User: The target is S-adenosylmethionine decarboxylase proenzyme: MEQSTPIINHFVALIRLAGVDDWGNLASNLAESLIQKLNLTVIKSDSHNFSPHGETRVYLLSQSHLAIHTWPEDGVMHVDLVTCSEANLGQFEEGVRPDFLREKIIDLQARKV

The starting minibinder is: GKSVDDRYLDLLFEQDEVFSEFPSPEPYFEAHEEYSVLITEIARVRASLRAQGASEEEARRELAPYFRALREANAEMAERVRALREAREAAS

This is the structural model for those sequences.
């Protein structure tokens, strides 16, 4: 890794939600919206469900990863994005507020690590 | 055999499974900060290997020590999460 070291950004968000009726597609829908908005390239993805209702969904990107975890019992979703894209914190924060979710967000904390 | 990317994906799931056991949301942010140096180093090495057109065998060799470090970090974090849960139970 000589001169061409990419700049890696690490963003995390904690999102509190109310009124979610179907958590089953929430992580995938958010991830797809964020991937499109930030022009991320997905290599592969997978998901695991936890008892009783939580989900972890991970997207391996060309230069990093996106992970989303849901806690339906707590009304919380957690987003972890590590990327070489030129996105900044503001773009990440707006990316985790897509129109289909915006009305349900009661609190959102995002930061660049 | 399992590709480098499949092995990395497995380790990221293992990391997230450990994180899912935190008893509150605040440690989630702190845990990501502790992992950030290693995760960004893995990302840089992986990006460089892809840009070079490295073979699967070369990528596996170059990333092996990083994958070992990530597995060890996951194991260490799992012990810390267990201790945090026990401390909270003792305090309540």
């Amino acid at each position: 890794m000589e001169q061409s070291t990419p700049i890696i950004n690490h963003f995390v968000a904690l999102i509190r939600l109310a009124g979610v009726d179907d958590w089953g597609n929430l992580a995938s829908n958010l991830a797809e919206s964020l991937i499109q908005k930030l022009n991320l390239t997905v290599i592969k993805s997978d998901s695991h469900n936890f008892s009783p209702h939580g989900e972890t969904r991970v997207y391996l990107l060309s230069q990093s990863h996106l992970a989303i975890h849901t806690w339906p019992e707590d009304g919380v979703m957690h987003v972890d994005l590590v990327t070489c894209s030129e996105a900044n914190l503001g773009q990440f924060e707006e990316g985790v507020r897509p129109d289909f979710l915006r009305e349900k967000i009661i609190d959102l904390q995002a930061r660049k690590v | 055999g399992k590709s480098v990317d499949d092995r990395y994906l497995d380790l990221l799931f293992e990391q997230d499974e450990v994180f899912s056991e935190f008893p509150s949301p605040e440690p989630y942010f702190e845990a990501h900060e502790e992992y950030s140096v290693l995760i960004t180093e893995i990302a840089r090495v992986r990006a460089s290997l892809r840009a070079q057109g490295a073979s699967e065998e070369e990528a596996r060799r170059e990333l092996a020590p990083y994958f070992r470090a990530l597995r060890e970090a996951n194991a260490e974090m799992a012990e810390r999460v267990r201790a945090l849960r026990e401390a909270r139970e003792a305090a309540s």

How does it sit?

Expert: Two helices lie across the target's sheet. On helix 1, binder L9 and F13 cover target V58 and its surroundings, while D6 pairs with target K44. On helix 2, binder Y28 and H32 meet target H78, and E33 pairs with target R111. All structures and outcomes here are computed predictions, and real binding may differ.

User: What does the first trial, F13S, H32Y and R46S, do?

Expert: The variant is predicted to bind much more weakly. S13 hydrogen-bonds to target D46 but gives up the ring's packing on H48, T56 and V58. S46 loses the arginine's hydrogen bonds to the backbone of target L61 and S62. Y32 gains a bond to target D80 but leaves V12. Any of these losses could contribute.

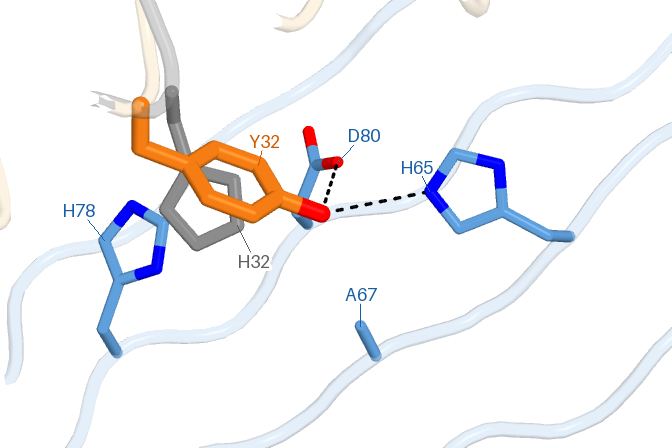
H32Y near target H65, H78 and D80, with the old side chain gray, the new one orange and target residues blue. Only one of the repeated predictions is pictured each time, with dashes for its possible hydrogen bonds; the description keeps to bonds found in a majority of the models.

User: And P25L, S48E and R71A?

Expert: Predicted binding is sharply reduced, and the variant cannot be placed reliably. Only P25 had a steady contact, with target L14, but the cause remains uncertain.

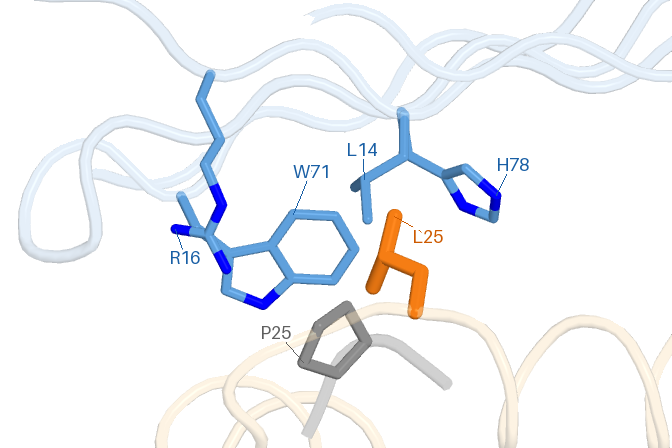
P25L superposed near target L14, R16, W71 and H78.

User: What about L9R, E30G and H32L?

Expert: Predicted affinity falls. R9 trades packing on target K44 and V58 for a positive charge beside K44, a likely repulsion. L32 only grazes the histidine's former partners, and G30 loses a faint contact with target R111.

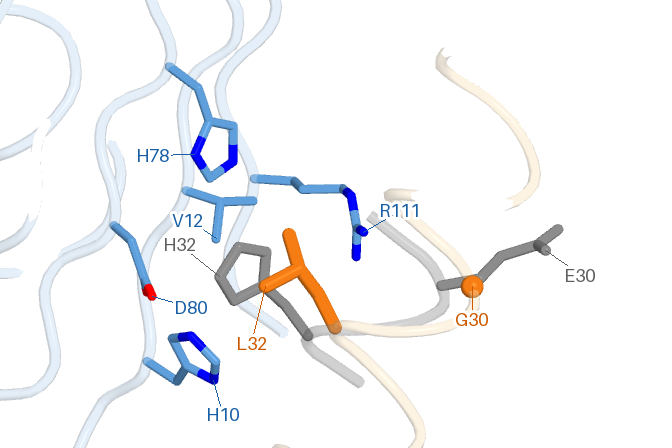
H32L and E30G with target H10, V12, H78, D80 and R111.

User: How do S3D, D5E and F13Y fare?

Expert: This variant is predicted to bind more weakly. Y13 hydrogen-bonds to the backbone of target D46 but stops packing on S47, H48 and T56. E5 loosens from target L60, and D3 no longer brushes target K44. As with serine, a new bond at position 13 may be poor compensation for lost packing.

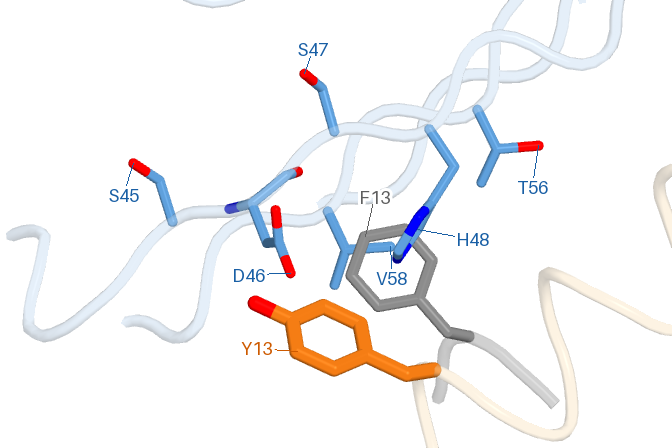
F13Y with target D46, S47, H48, T56 and V58.

User: What does L9F do alone?

Expert: Predicted affinity rises, making this the incumbent. On helix 1, F9 keeps the leucine's contacts with target K44 and V58 and adds S45, D46 and L60. The broader ring probably buries more of the sheet, outweighing contacts that neighboring binder residues lose with target T56 and V58.

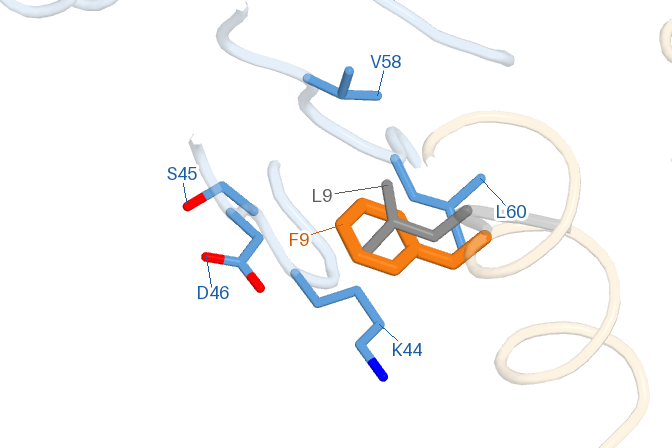
L9F with target K44, S45, D46, V58 and L60.

User: And A43G?

Expert: Predicted affinity falls steeply. The alanine on helix 2 packs against target I8, which glycine hardly reaches. Binder T40 also leaves I8, and I39 leaves target V82. The methyl group probably fills a snug space, and glycine may also destabilize the helix.

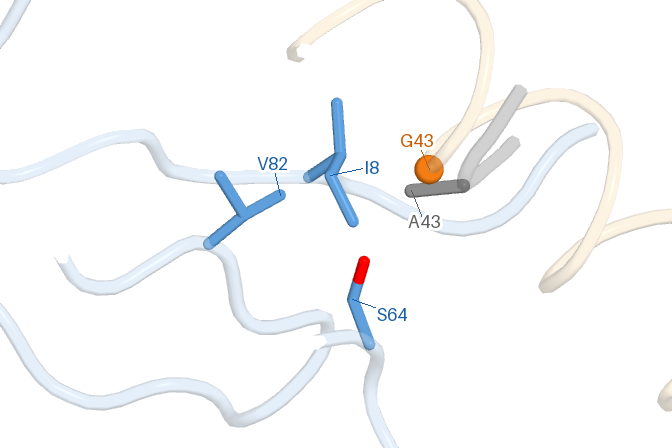
A43G with target I8, S64 and V82.

User: What about T40Q, a turn away?

Expert: Predicted binding is essentially unchanged, so T40 stays. Glutamine keeps the packing on target I8 and H10 and hydrogen-bonds to H10, but binder S36 loses its own bond there, apparently an even exchange.

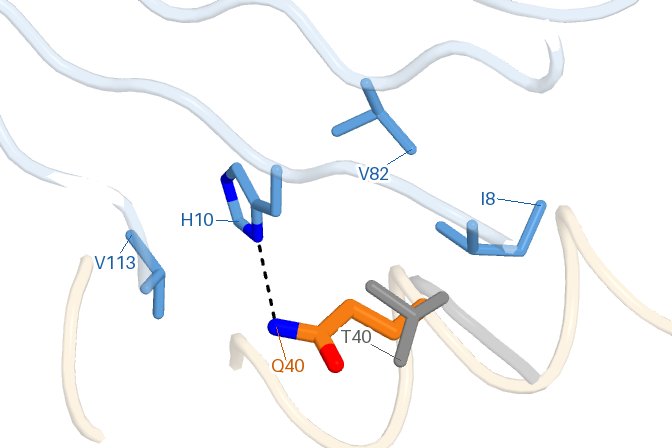
T40Q with target I8, H10, V82 and V113.

User: What follows from F19D and F22Y?

Expert: The design is predicted to bind far more weakly, in a different pose. The phenylalanines, on helix 1 and the following loop, only skim target H69 and W71, and their replacements make no steady contact. Such small losses explain little; the rings may instead support the binder's own fold.

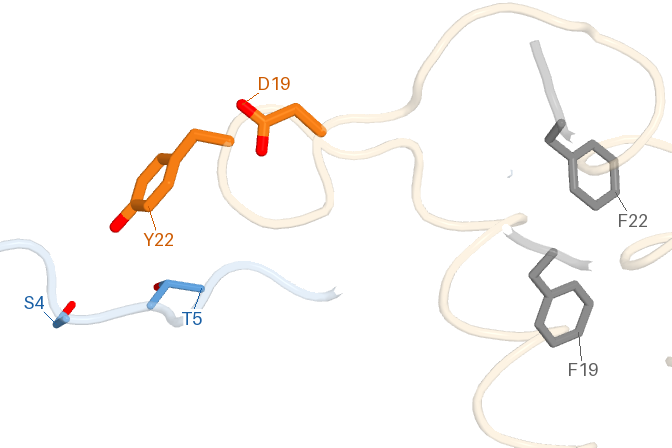
F19D and F22Y in superposed designs, with target S4 and T5.

User: And D5Y with S48F?

Expert: Predicted binding is greatly reduced, and again the pose changes. D5 loses its contact with target L60, and S48 its contact with target P6. Neither aromatic ring finds a partner. Their bulk may not fit the earlier arrangement, though the two cannot be judged separately.

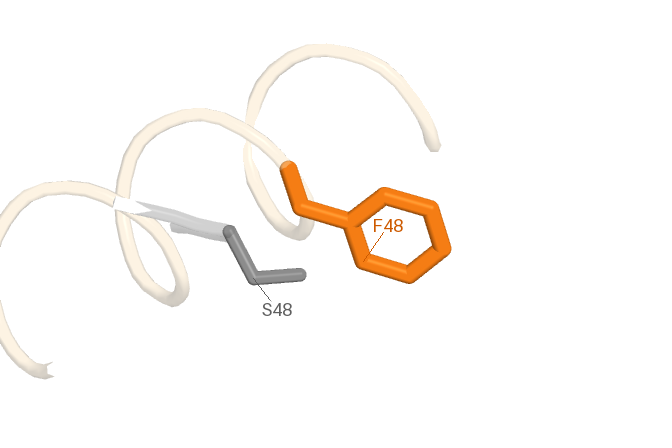
S48F in superposed designs, with no target residue near enough to draw.

User: How about H32V and A51Q?

Expert: Predicted binding is improved, and both carry forward. V32 still packs on target H78 and D80, despite losing the histidine's hydrogen bond to D80. Farther along helix 2, Q51 lightly touches target Q3, S4 and P6, and binder F29 gains target W71. Compact valine may fit better than tyrosine or leucine, but none is tested alone.

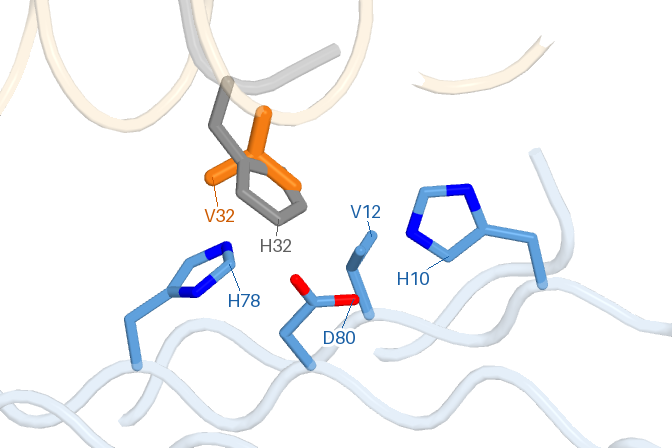
H32V with target H10, V12, H78 and D80.

User: What does E17I do?

Expert: Predicted affinity holds steady, and E17 stays. Isoleucine keeps target H48 and adds T56, but binder F13 loses H48, so packing seems merely redistributed.

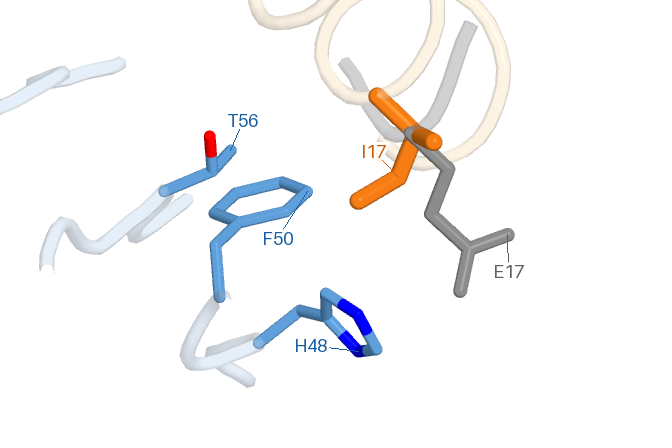
E17I with target H48, F50 and T56.

User: And Y28M, F29Q and R50Q?

Expert: The variant is predicted to bind more tightly and becomes the incumbent. M28 retains the tyrosine's packing on target H69, W71 and H78. Q29 gives up target L14, W71 and V76, but meets V12 and hydrogen-bonds to H78, while binder P25 picks up L14 and V76. Q50 bonds to the backbone of target S62, where arginine only packed. Flexible side chains and new hydrogen bonds plausibly help, though no single substitution can take the credit.

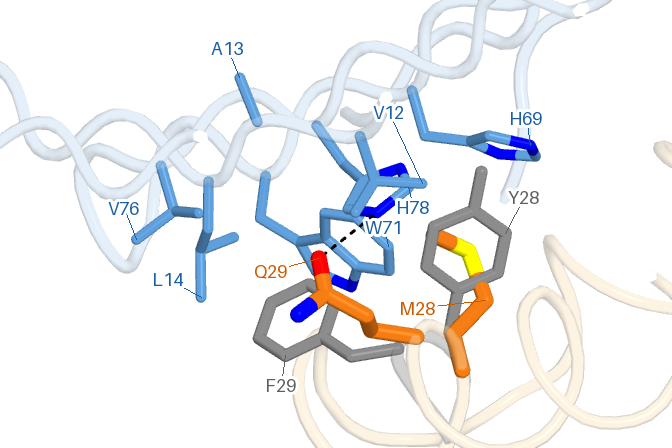
F29Q and Y28M with target V12, L14, H69, W71, V76 and H78.

User: What happens with M28G?

Expert: Predicted affinity falls sharply, and the binder shifts pose. Glycine loses the methionine's packing on target H69, W71 and H78. Since tyrosine and methionine both reach this aromatic patch, a sizable side chain here probably anchors helix 2.

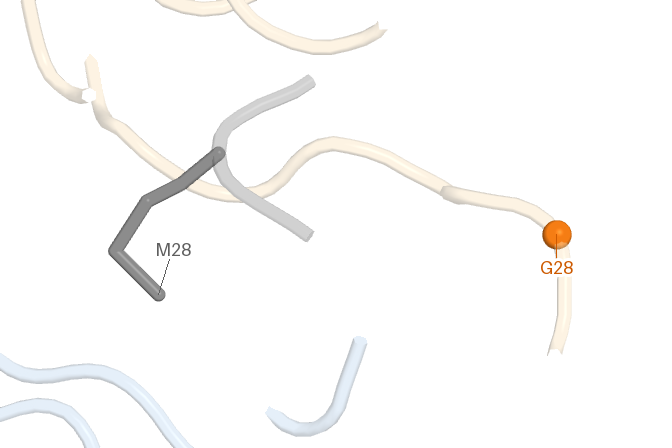
M28G in superposed designs, with no target residue near enough to draw.

User: What about L12I, F19H and S20L?

Expert: Predicted binding is reduced. I12 keeps target H65, H19 packs on target H69, and L20 extends from target F50 to G54, E55 and W71. However, binder M28 loses target H69, Q29 loses packing on H78, and I39 loses H65. Gains on helix 1 may come at the expense of helix 2.

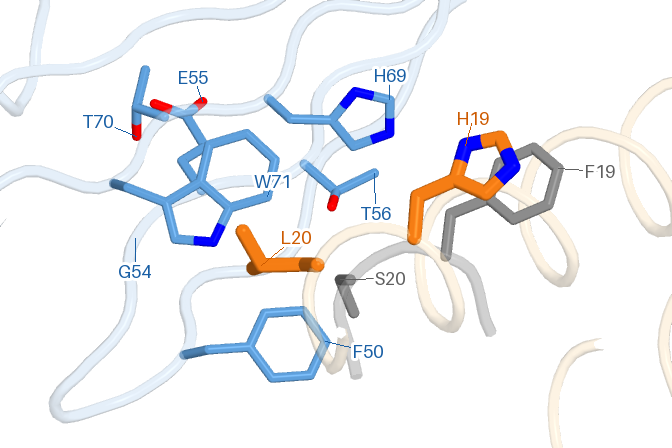
S20L and F19H with target F50, G54, E55, H69 and W71.

User: And D16A, S36T and Q51N?

Expert: Predicted affinity barely moves, so the incumbent stands. A16 removes a negative charge near target D80 and bonds to H69 through its backbone, but loses packing on V58 and H69; these effects may cancel. T36 keeps the bond to target H10 and adds packing on H10 and V113. N51 remains peripheral.

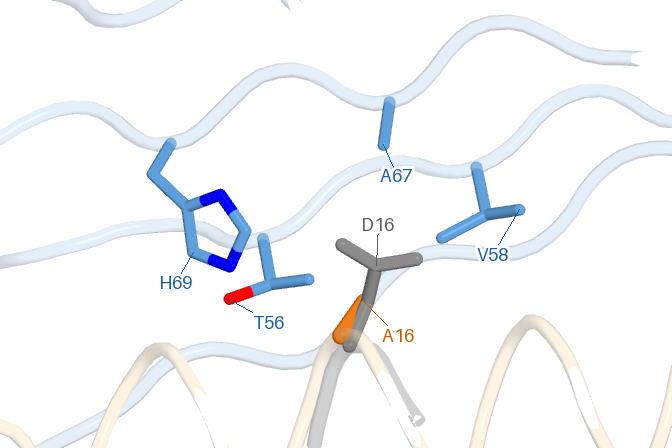
D16A with target T56, V58, A67 and H69.

User: What do Q50I and Q51I do?

Expert: Predicted binding is about the same, and the glutamines stay. I50 loses the bond to target S62, while I51 just brushes target S4 and P6. Binder E26 gains a salt bridge to target R16, which may compensate, or this end of the helix may simply be tolerant.

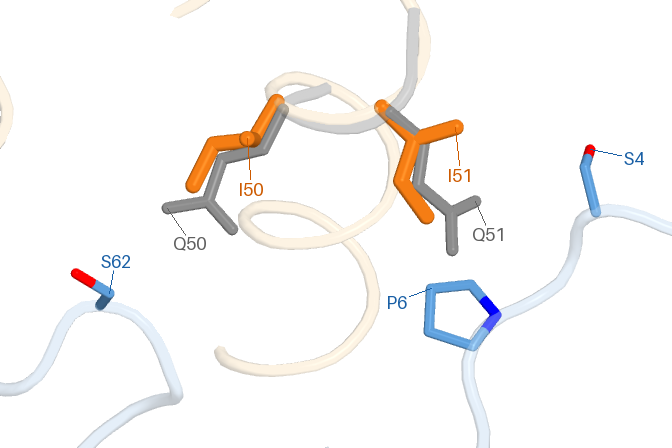
Q51I and Q50I with target S4, P6 and S62.

User: Which design is best overall?

Expert: The one carrying L9F, Y28M, F29Q, H32V, R50Q and A51Q. It has a confidently modelled interface and is predicted to bind far more tightly than the start: GKSVDDRYFDLLFEQDEVFSEFPSPEPMQEAVEEYSVLITEIARVRASLQQQGASEEEARRELAPYFRALREANAEMAERVRALREAREAAS

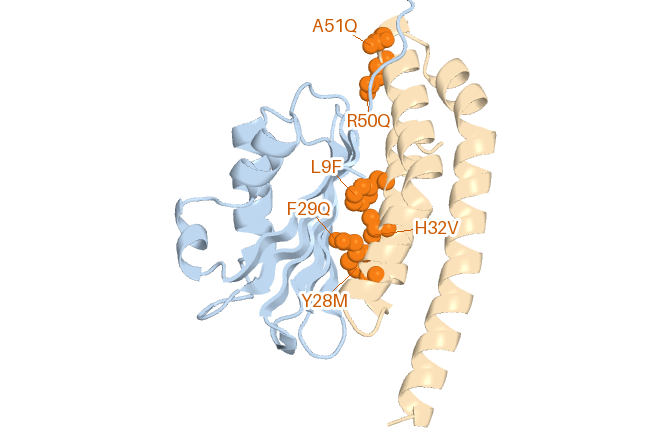
The final complex, with the target pale blue, the binder pale orange and side chains that differ from the start as orange spheres.

User: What does this target want from a binder?

Expert: The predictions favor well-fitted packing across its sheet. Single substitutions support phenylalanine at binder position 9 over target V58 and L60, a substantial side chain such as methionine at 28 against target H69, W71 and H78, and alanine at 43 against target I8.

Grouped substitutions suggest, less firmly, phenylalanine at 13, valine at 32, glutamine at 29 to bond with target H78, and arginine at 46 for the target backbone at L61 and S62. Binder positions 16, 17, 36, 40, 50 and 51 tolerate the alternatives tried.

The predictions disfavor glycine at 28 or 43. They also caution against positive charge beside target K44, trading packing at binder position 13 for a hydrogen bond, and replacing binder F19, F22, P25 or S48, although each of those is changed only alongside other residues.